# Antibody substitutions at the Trp operon repressor interface

The target is the Trp operon repressor from Gammaproteobacteria.

Target sequence: MNTSSHFDQLITHLFSCQSEETLSVALQELLTPSEVTEISKRLQIFRLLEDGVPQREIAKQLGVGIATVTRGSRALKAKEGNE

Starting antibody Fv, numbered sequentially along each chain: VH: QVQLVQSGAEVKKPGSSVKVSCKASGGNFSRYILGWVRQAPGQGLEWVGSVVPLPDEANYARKFQGRVTITADKSSNIAYMELTSLRFEDTAVYYCARAATTYSRRGSGRLSWYLDVWGQGTTVTVSS VL: QSALTQPPSASGSPGQSVTISCTGTYNKNGIPIVISWYQQHAGKVPKLMIFENSKRPSGVPDRFSGSKSGNTASLTVSGLQAEDEADYYCSSGSFFTMRFVFGGGTKLTVL

Nothing here is measured in a laboratory: all structures and effects on binding are computed predictions.

## Trial 1: Light-chain Ile31Thr

Light-chain Ile31, in CDR-L1, rests against target Leu49, Leu76 and Lys77. True or false: relative to the starting design, Ile31Thr is predicted to favor binding.

Prediction: False; it strongly disfavors binding. No reliable bound arrangement emerges. Threonine is smaller and more polar, so it probably covers the two leucines poorly. The starting design remains the current lead.

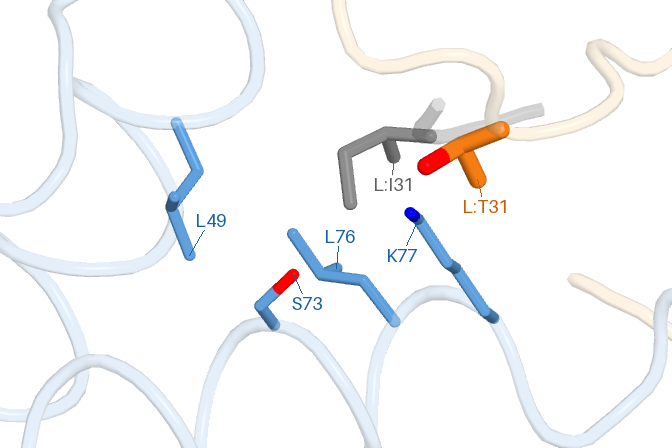
Light-chain Ile31Thr beside target Leu49, Ser73, Leu76 and Lys77, with the old side chain gray, the new one orange and target residues blue. In every panel, a dashed line is a polar contact in that particular model; the text follows the consensus of the predictions, so the two can differ.

## Trial 2: Heavy-chain Leu54Ala and Ser108His, light-chain Ser94Asp

Heavy-chain Leu54 (CDR-H2) grazes target Glu20, and heavy-chain Ser108 (CDR-H3) grazes target Lys79 and Glu83. Light-chain Ser94 (CDR-L3) hydrogen-bonds to target Glu50. Up, down or flat: where do these three substitutions send predicted binding?

Prediction: Sharply down. The complex cannot be modelled with confidence. Repulsion between the new aspartate and target Glu50 is plausible, but the three effects cannot be separated.

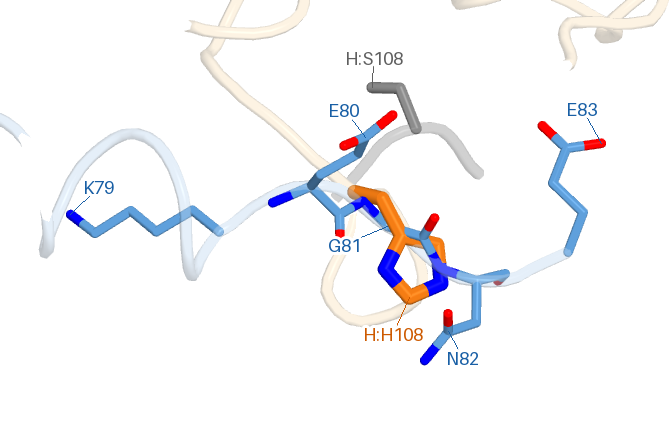
Heavy-chain Ser108His, overlaid on the earlier design's pose, with target Lys79, Glu80, Gly81, Asn82 and Glu83.

## Trial 3: Heavy-chain Asn28Asp

Heavy-chain Asn28, in CDR-H1, has no consistent contact with the target. Does Asn28Asp improve predicted binding?

Prediction: No; binding is neither better nor worse. The aspartate also finds no partner. A salt bridge appears elsewhere, between heavy-chain Arg106 and target Asp8, without evident benefit.

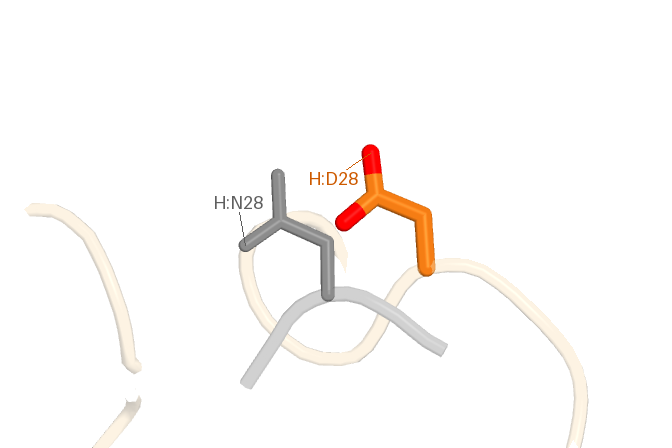
Heavy-chain Asn28Asp, with no target residue near enough to draw.

## Trial 4: Heavy-chain Leu115Met

Heavy-chain Leu115 belongs to CDR-H3 but does not steadily engage the target. Is the Leu115Met variant expected to bind less well than the current lead?

Prediction: No, about as well. Methionine likewise stays out of contact. Light-chain Tyr26 loses its hydrogen bond to target Glu80, which suggests that this bond is dispensable.

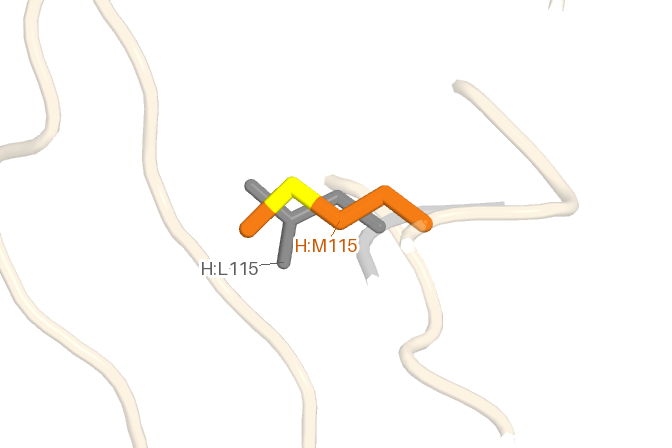
Heavy-chain Leu115Met, with no target residue within drawing range.

## Trial 5: Heavy-chain Arg105Leu

Heavy-chain Arg105, also in CDR-H3, lacks a regular partner on the target. What does Arg105Leu do to computed affinity?

Prediction: Nothing meaningful; affinity holds steady. Leucine makes no lasting contact either, so the positive charge here seems to contribute little.

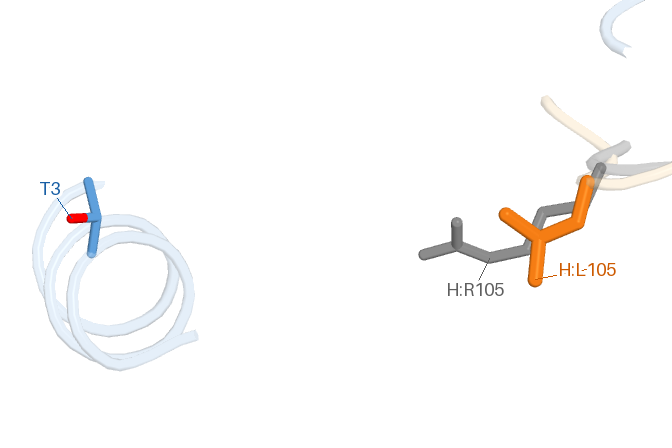
Heavy-chain Arg105Leu with target Thr3.

## Trial 6: Heavy-chain Arg110Asp

Heavy-chain Arg110, in CDR-H3, forms a salt bridge with target Glu50 and leans on target Lys79. True or false: relative to the current lead, Arg110Asp is predicted to favor binding.

Prediction: False; it disfavors binding by a wide margin. No dependable docking is found. Aspartate lacks arginine's reach and carries the same charge as the glutamate, so it probably removes an important attraction.

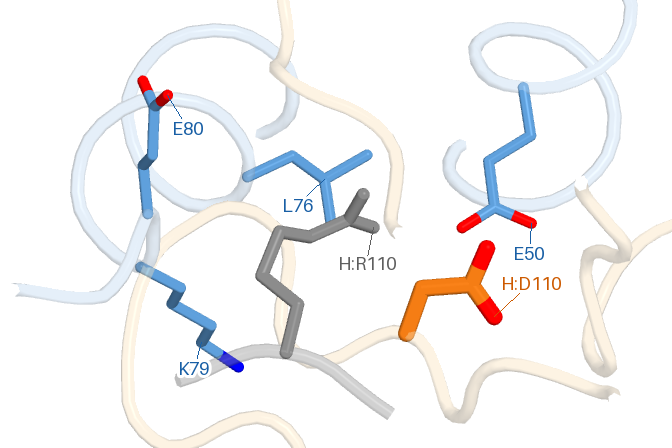
Heavy-chain Arg110Asp, overlaid on the earlier design's pose, with target Glu50, Leu76, Lys79 and Glu80.

## Trial 7: Light-chain Asn29Lys

Light-chain Asn29, in CDR-L1, hydrogen-bonds to the backbone of target Leu49 and Val53 and nestles against Leu49 and Gly52. Its own backbone bonds to target Lys77. Up, down or flat: how does Asn29Lys affect modelled binding?

Prediction: Far down. The antibody's placement becomes uncertain. A compact amide can both donate and accept hydrogen bonds, whereas lysine's side chain only donates and is probably too long for this niche.

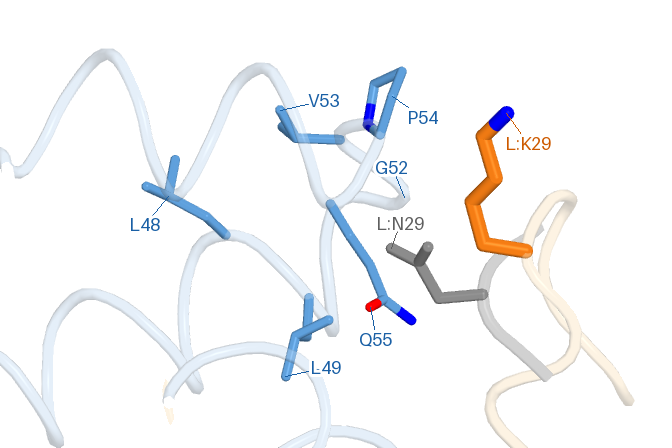
Light-chain Asn29Lys with target Leu48, Leu49, Gly52, Val53, Pro54 and Gln55.

## Trial 8: Heavy-chain Arg106His

In the current lead, heavy-chain Arg106 of CDR-H3 holds no stable target contact. Is Arg106His an improvement in predicted binding?

Prediction: No; binding is about the same. Histidine only brushes target Asp8, apparently too lightly to matter.

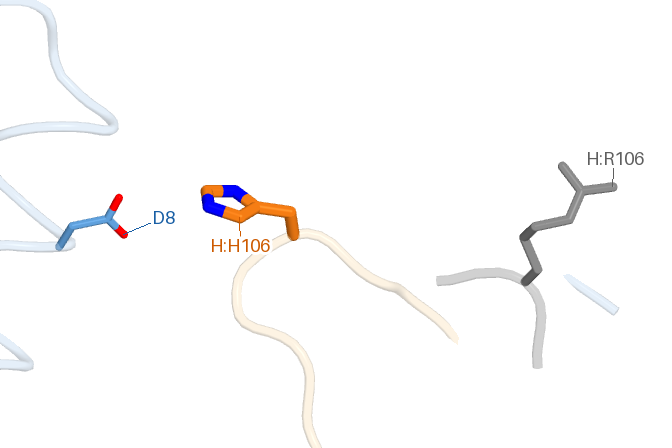
Heavy-chain Arg106His with target Asp8, the old binder overlaid on the new pose.

## Trial 9: Light-chain Ser94Gly

Light-chain Ser94 offers its hydroxyl to target Glu50 in a hydrogen bond. Is the Ser94Gly variant expected to bind less well than the current lead?

Prediction: No, it is expected to bind better. Glycine hardly meets Glu50, but light-chain Thr97 now packs against that glutamate and hydrogen-bonds to it through both backbone and side chain. Removing the serine side chain may give CDR-L3 the room or flexibility to settle around Glu50. Ser94Gly is carried forward.

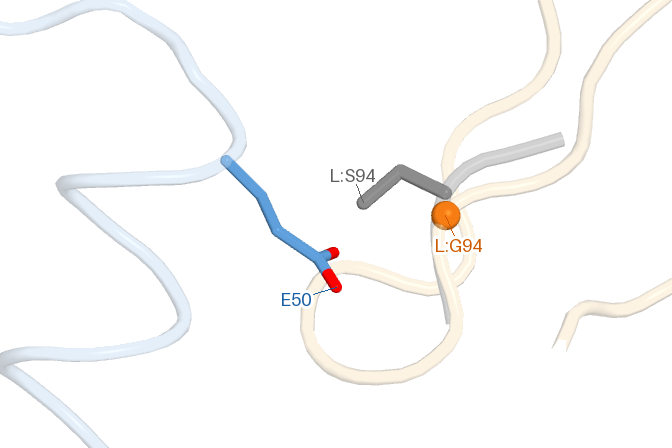
Light-chain Ser94Gly with target Glu50.

## Trial 10: Light-chain Phe96Ile

Light-chain Phe96, in CDR-L3, lies against the helical target residues Leu43, Phe46, Arg47, Glu50 and Leu76. Its backbone hydrogen-bonds to Arg47 and Glu50. What does Phe96Ile do to predicted affinity?

Prediction: Lowers it greatly. No convincing complex results. Isoleucine is still hydrophobic, but its short, branched shape probably cannot span the surface that a broad ring covers.

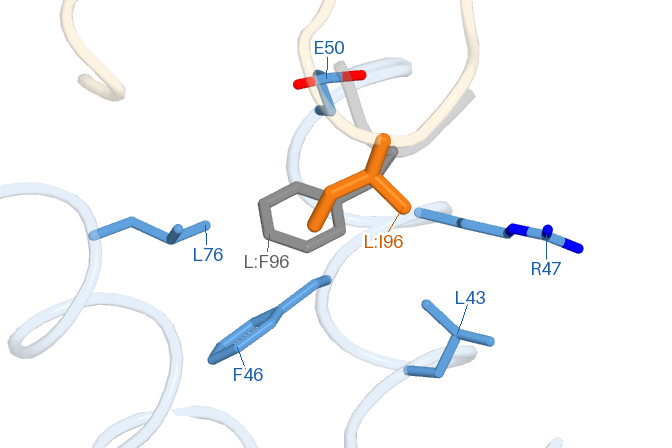
Light-chain Phe96Ile with target Leu43, Phe46, Arg47, Glu50 and Leu76.

## Trial 11: Heavy-chain Asp56Tyr, light-chain Ile31Phe and Phe96Arg

In the current lead, heavy-chain Asp56 (CDR-H2) forms a salt bridge with target Arg47. Light-chain Ile31 touches target Leu49 and Leu76, while light-chain Phe96 covers the patch around target Phe46. True or false: together, these substitutions are predicted to favor binding.

Prediction: False; they heavily disfavor it. The bound geometry is unresolved. A lost salt bridge, crowding by the new phenylalanine and a positive charge on a largely nonpolar patch could each contribute, but none is isolated.

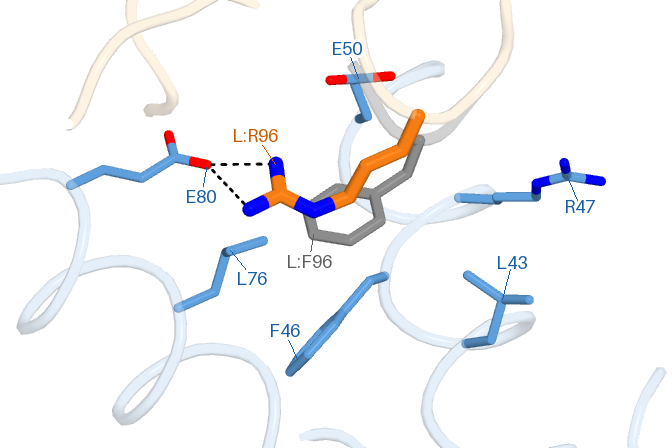
Light-chain Phe96Arg with target Leu43, Phe46, Arg47, Glu50, Leu76 and Glu80.

## Trial 12: Light-chain Thr97Asn

Light-chain Thr97, in CDR-L3, sits against target Arg47 and Glu50, bonding to the latter through backbone and side chain. Up, down or flat: how does Thr97Asn affect computed binding?

Prediction: Up. Asparagine keeps the packing and the backbone bond, while its side chain bonds to target Asp51 instead. Heavy-chain Glu57 also regains a salt bridge with target Arg47. The longer side chain may help by spreading hydrogen bonds across both acidic residues. Thr97Asn joins Ser94Gly in the current lead.

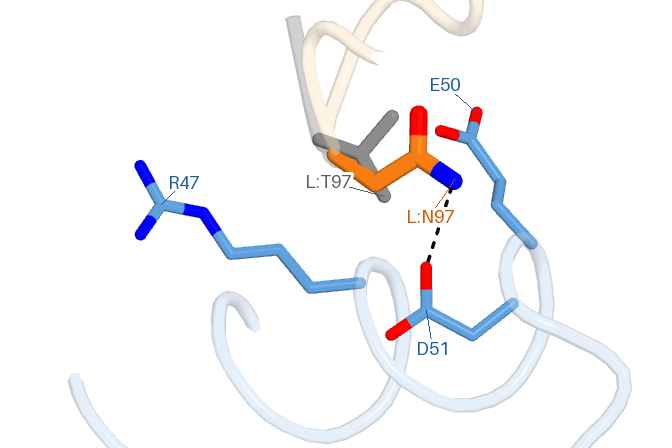
Light-chain Thr97Asn with target Arg47, Glu50 and Asp51.

## Trial 13: Heavy-chain Ser104Asp

Heavy-chain Ser104, in CDR-H3, makes no persistent target contact. Does Ser104Asp improve modelled binding?

Prediction: No; it neither helps nor hurts. Aspartate is equally unengaged, which probably explains why the added charge is tolerated.

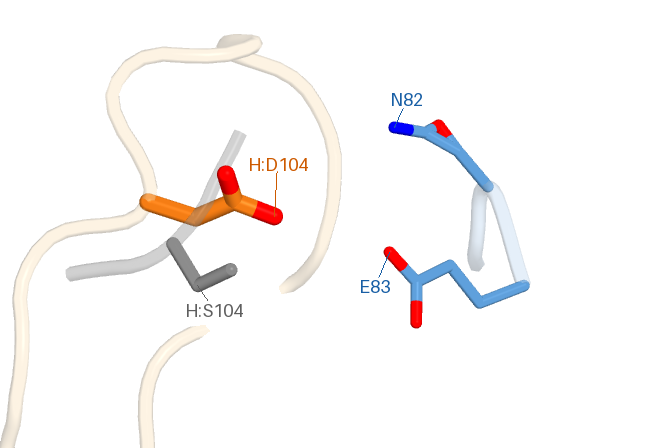
Heavy-chain Ser104Asp with target Asn82 and Glu83.

## Trial 14: Light-chain Phe96Leu

Light-chain Phe96 still spans target Leu43, Phe46, Arg47, Glu50 and Leu76. Is the Phe96Leu variant expected to bind less well than the current lead?

Prediction: Yes, much less well. Leucine preserves the backbone hydrogen bonds, but its packing shrinks to Phe46 and Glu50. Light-chain Pro32 also stops resting on target Lys77. As with isoleucine, a smaller aliphatic group seems unable to replace the ring.

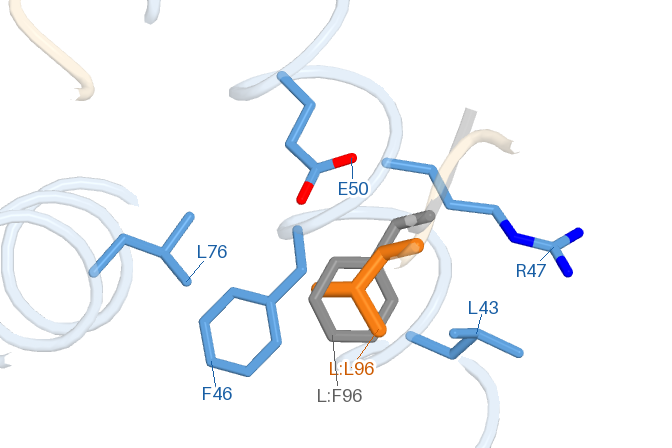
Light-chain Phe96Leu with target Leu43, Phe46, Arg47, Glu50 and Leu76.

## Trial 15: Heavy-chain Leu54Arg, light-chain Asn53Asp and Phe96Tyr

Heavy-chain Leu54 now lies against target Glu20. Light-chain Asn53 (CDR-L2) has no consistent contact, and light-chain Phe96 occupies its patch around target Phe46. What do these substitutions do to predicted affinity?

Prediction: They raise it. Heavy-chain Arg54 forms a salt bridge with target Glu20, while light-chain Asp53 stays unengaged. Light-chain Tyr96 retains phenylalanine's contacts except with target Leu76. Heavy-chain Arg110 shifts its packing from target Lys79 to Leu76, and heavy-chain Gly107 gains a backbone-to-backbone hydrogen bond with target Gly81.

Adding a charge pair while preserving an aromatic ring is a plausible explanation, although no single substitution can take the credit. All three are carried forward.

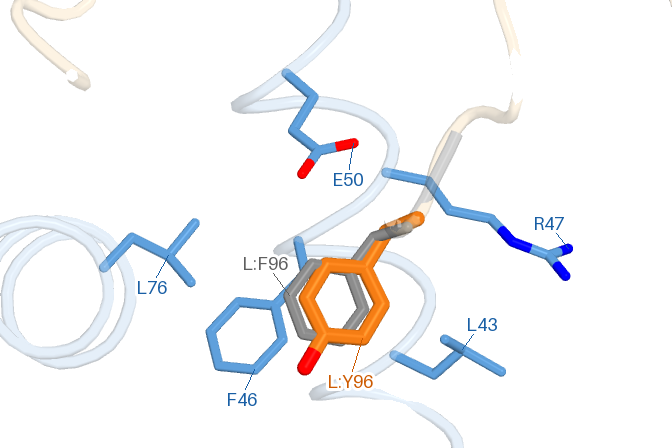
Light-chain Phe96Tyr with target Leu43, Phe46, Arg47, Glu50 and Leu76.

## Trial 16: Heavy-chain Arg106Lys and Gly107Ser, light-chain Asn97Thr

Heavy-chain Arg106 skims target Gly81, Asn82 and Glu83, and heavy-chain Gly107 bonds to the backbone of target Gly81. Light-chain Asn97 hydrogen-bonds to target Glu50 and Asp51. True or false: relative to the current lead, this combination is predicted to favor binding.

Prediction: False; it strongly disfavors binding. Neither new heavy-chain residue holds on to the target. Light-chain Thr97 packs against target Arg47 and Glu50 and keeps the backbone bond, but loses the bond to Asp51. Light-chain Arg99 gains a salt bridge with that aspartate, apparently too little compensation. The result agrees with trial 12, though the CDR-H3 changes may share responsibility.

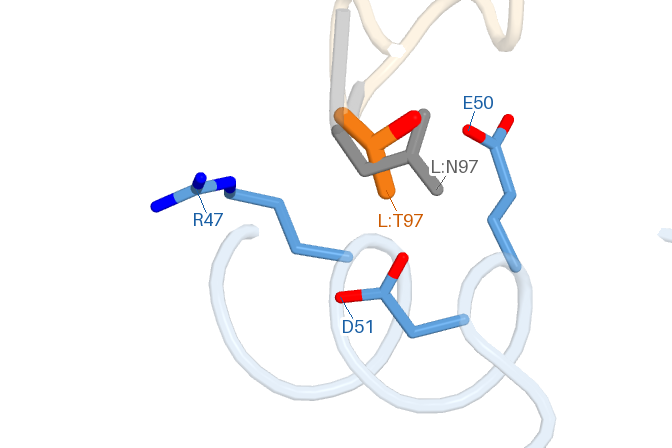
Light-chain Asn97Thr with target Arg47, Glu50 and Asp51.

## Trial 17: Heavy-chain Gly107Ser and Ser108Val, light-chain Asn97Met

Heavy-chain Gly107 bonds to target Gly81, heavy-chain Ser108 lightly meets target Glu80, and light-chain Asn97 engages target Glu50 and Asp51. Up, down or flat: where do these substitutions take predicted binding?

Prediction: Down. Heavy-chain Ser107 loses the backbone bond, and heavy-chain Val108 only grazes target Lys79. Light-chain Met97 keeps its backbone bond to target Glu50 and packs against Arg47 and Asp51, but its side chain cannot donate a hydrogen bond.

Elsewhere, heavy-chain Arg62 and light-chain Arg99 gain salt bridges with target Asp51, and light-chain Tyr96 reaches target Leu76. Light-chain Tyr26 and Ile31 lose packing with target Glu80 and Leu49, respectively. The losses may outweigh the gains, but such mixed changes identify no single cause.

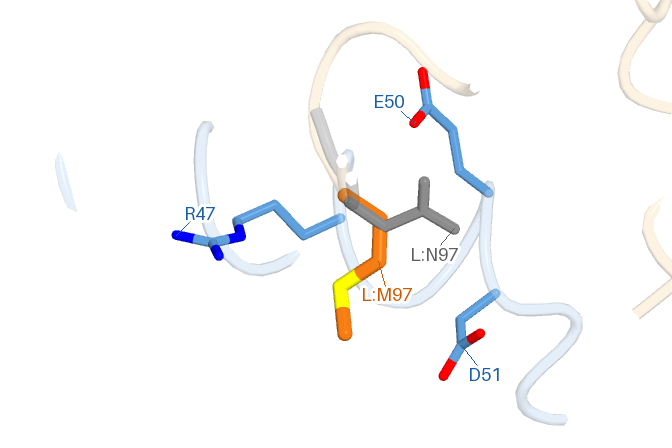
Light-chain Asn97Met with target Arg47, Glu50 and Asp51.

## The resulting design

The best design comes from trial 15 and carries heavy-chain Leu54Arg with light-chain Asn53Asp, Ser94Gly, Phe96Tyr and Thr97Asn. It is predicted to bind far better than the start, and its interface is modelled with confidence.

Final sequence: VH: QVQLVQSGAEVKKPGSSVKVSCKASGGNFSRYILGWVRQAPGQGLEWVGSVVPRPDEANYARKFQGRVTITADKSSNIAYMELTSLRFEDTAVYYCARAATTYSRRGSGRLSWYLDVWGQGTTVTVSS VL: QSALTQPPSASGSPGQSVTISCTGTYNKNGIPIVISWYQQHAGKVPKLMIFEDSKRPSGVPDRFSGSKSGNTASLTVSGLQAEDEADYYCSSGGFYNMRFVFGGGTKLTVL

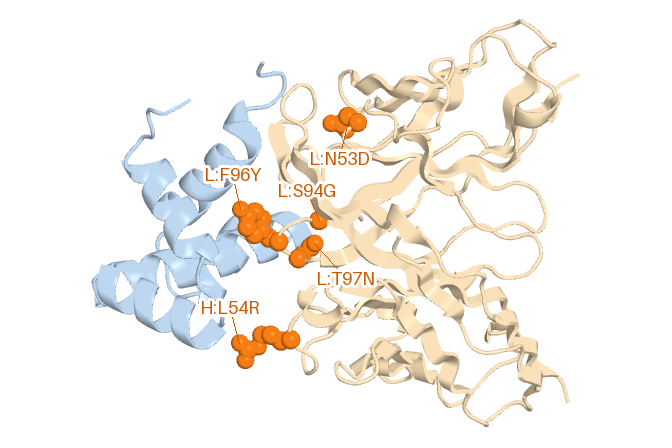
The whole final complex, with the target pale blue, the binder pale orange and side chains that differ from the start as orange spheres.

## What this target wants from a binder

The predictions favor a binder that surrounds target Glu50 with polar partners and covers the neighboring nonpolar helix surfaces. In light-chain CDR-L3, that means glycine at 94, an aromatic ring at 96, and asparagine at 97 to reach target Asp51. In CDR-L1, they favor a compact amide at 29 against the target backbone and hydrophobic isoleucine at 31 against target Leu49 and Leu76.

Heavy-chain Arg110 supplies the positive partner for target Glu50. Heavy-chain Arg54, facing target Glu20, and heavy-chain Gly107, beside target Gly81, also feature in the best design, although their support comes only from combined substitutions.

The predictions argue against isoleucine or leucine at light-chain 96, lysine at light-chain 29, threonine at light-chain 31, and an acidic residue at heavy-chain 110 or, less certainly, light-chain 94. The substitutions tried singly at heavy-chain 28, 104, 105, 106 and 115, which lack steady target contacts, leave predicted binding essentially unchanged.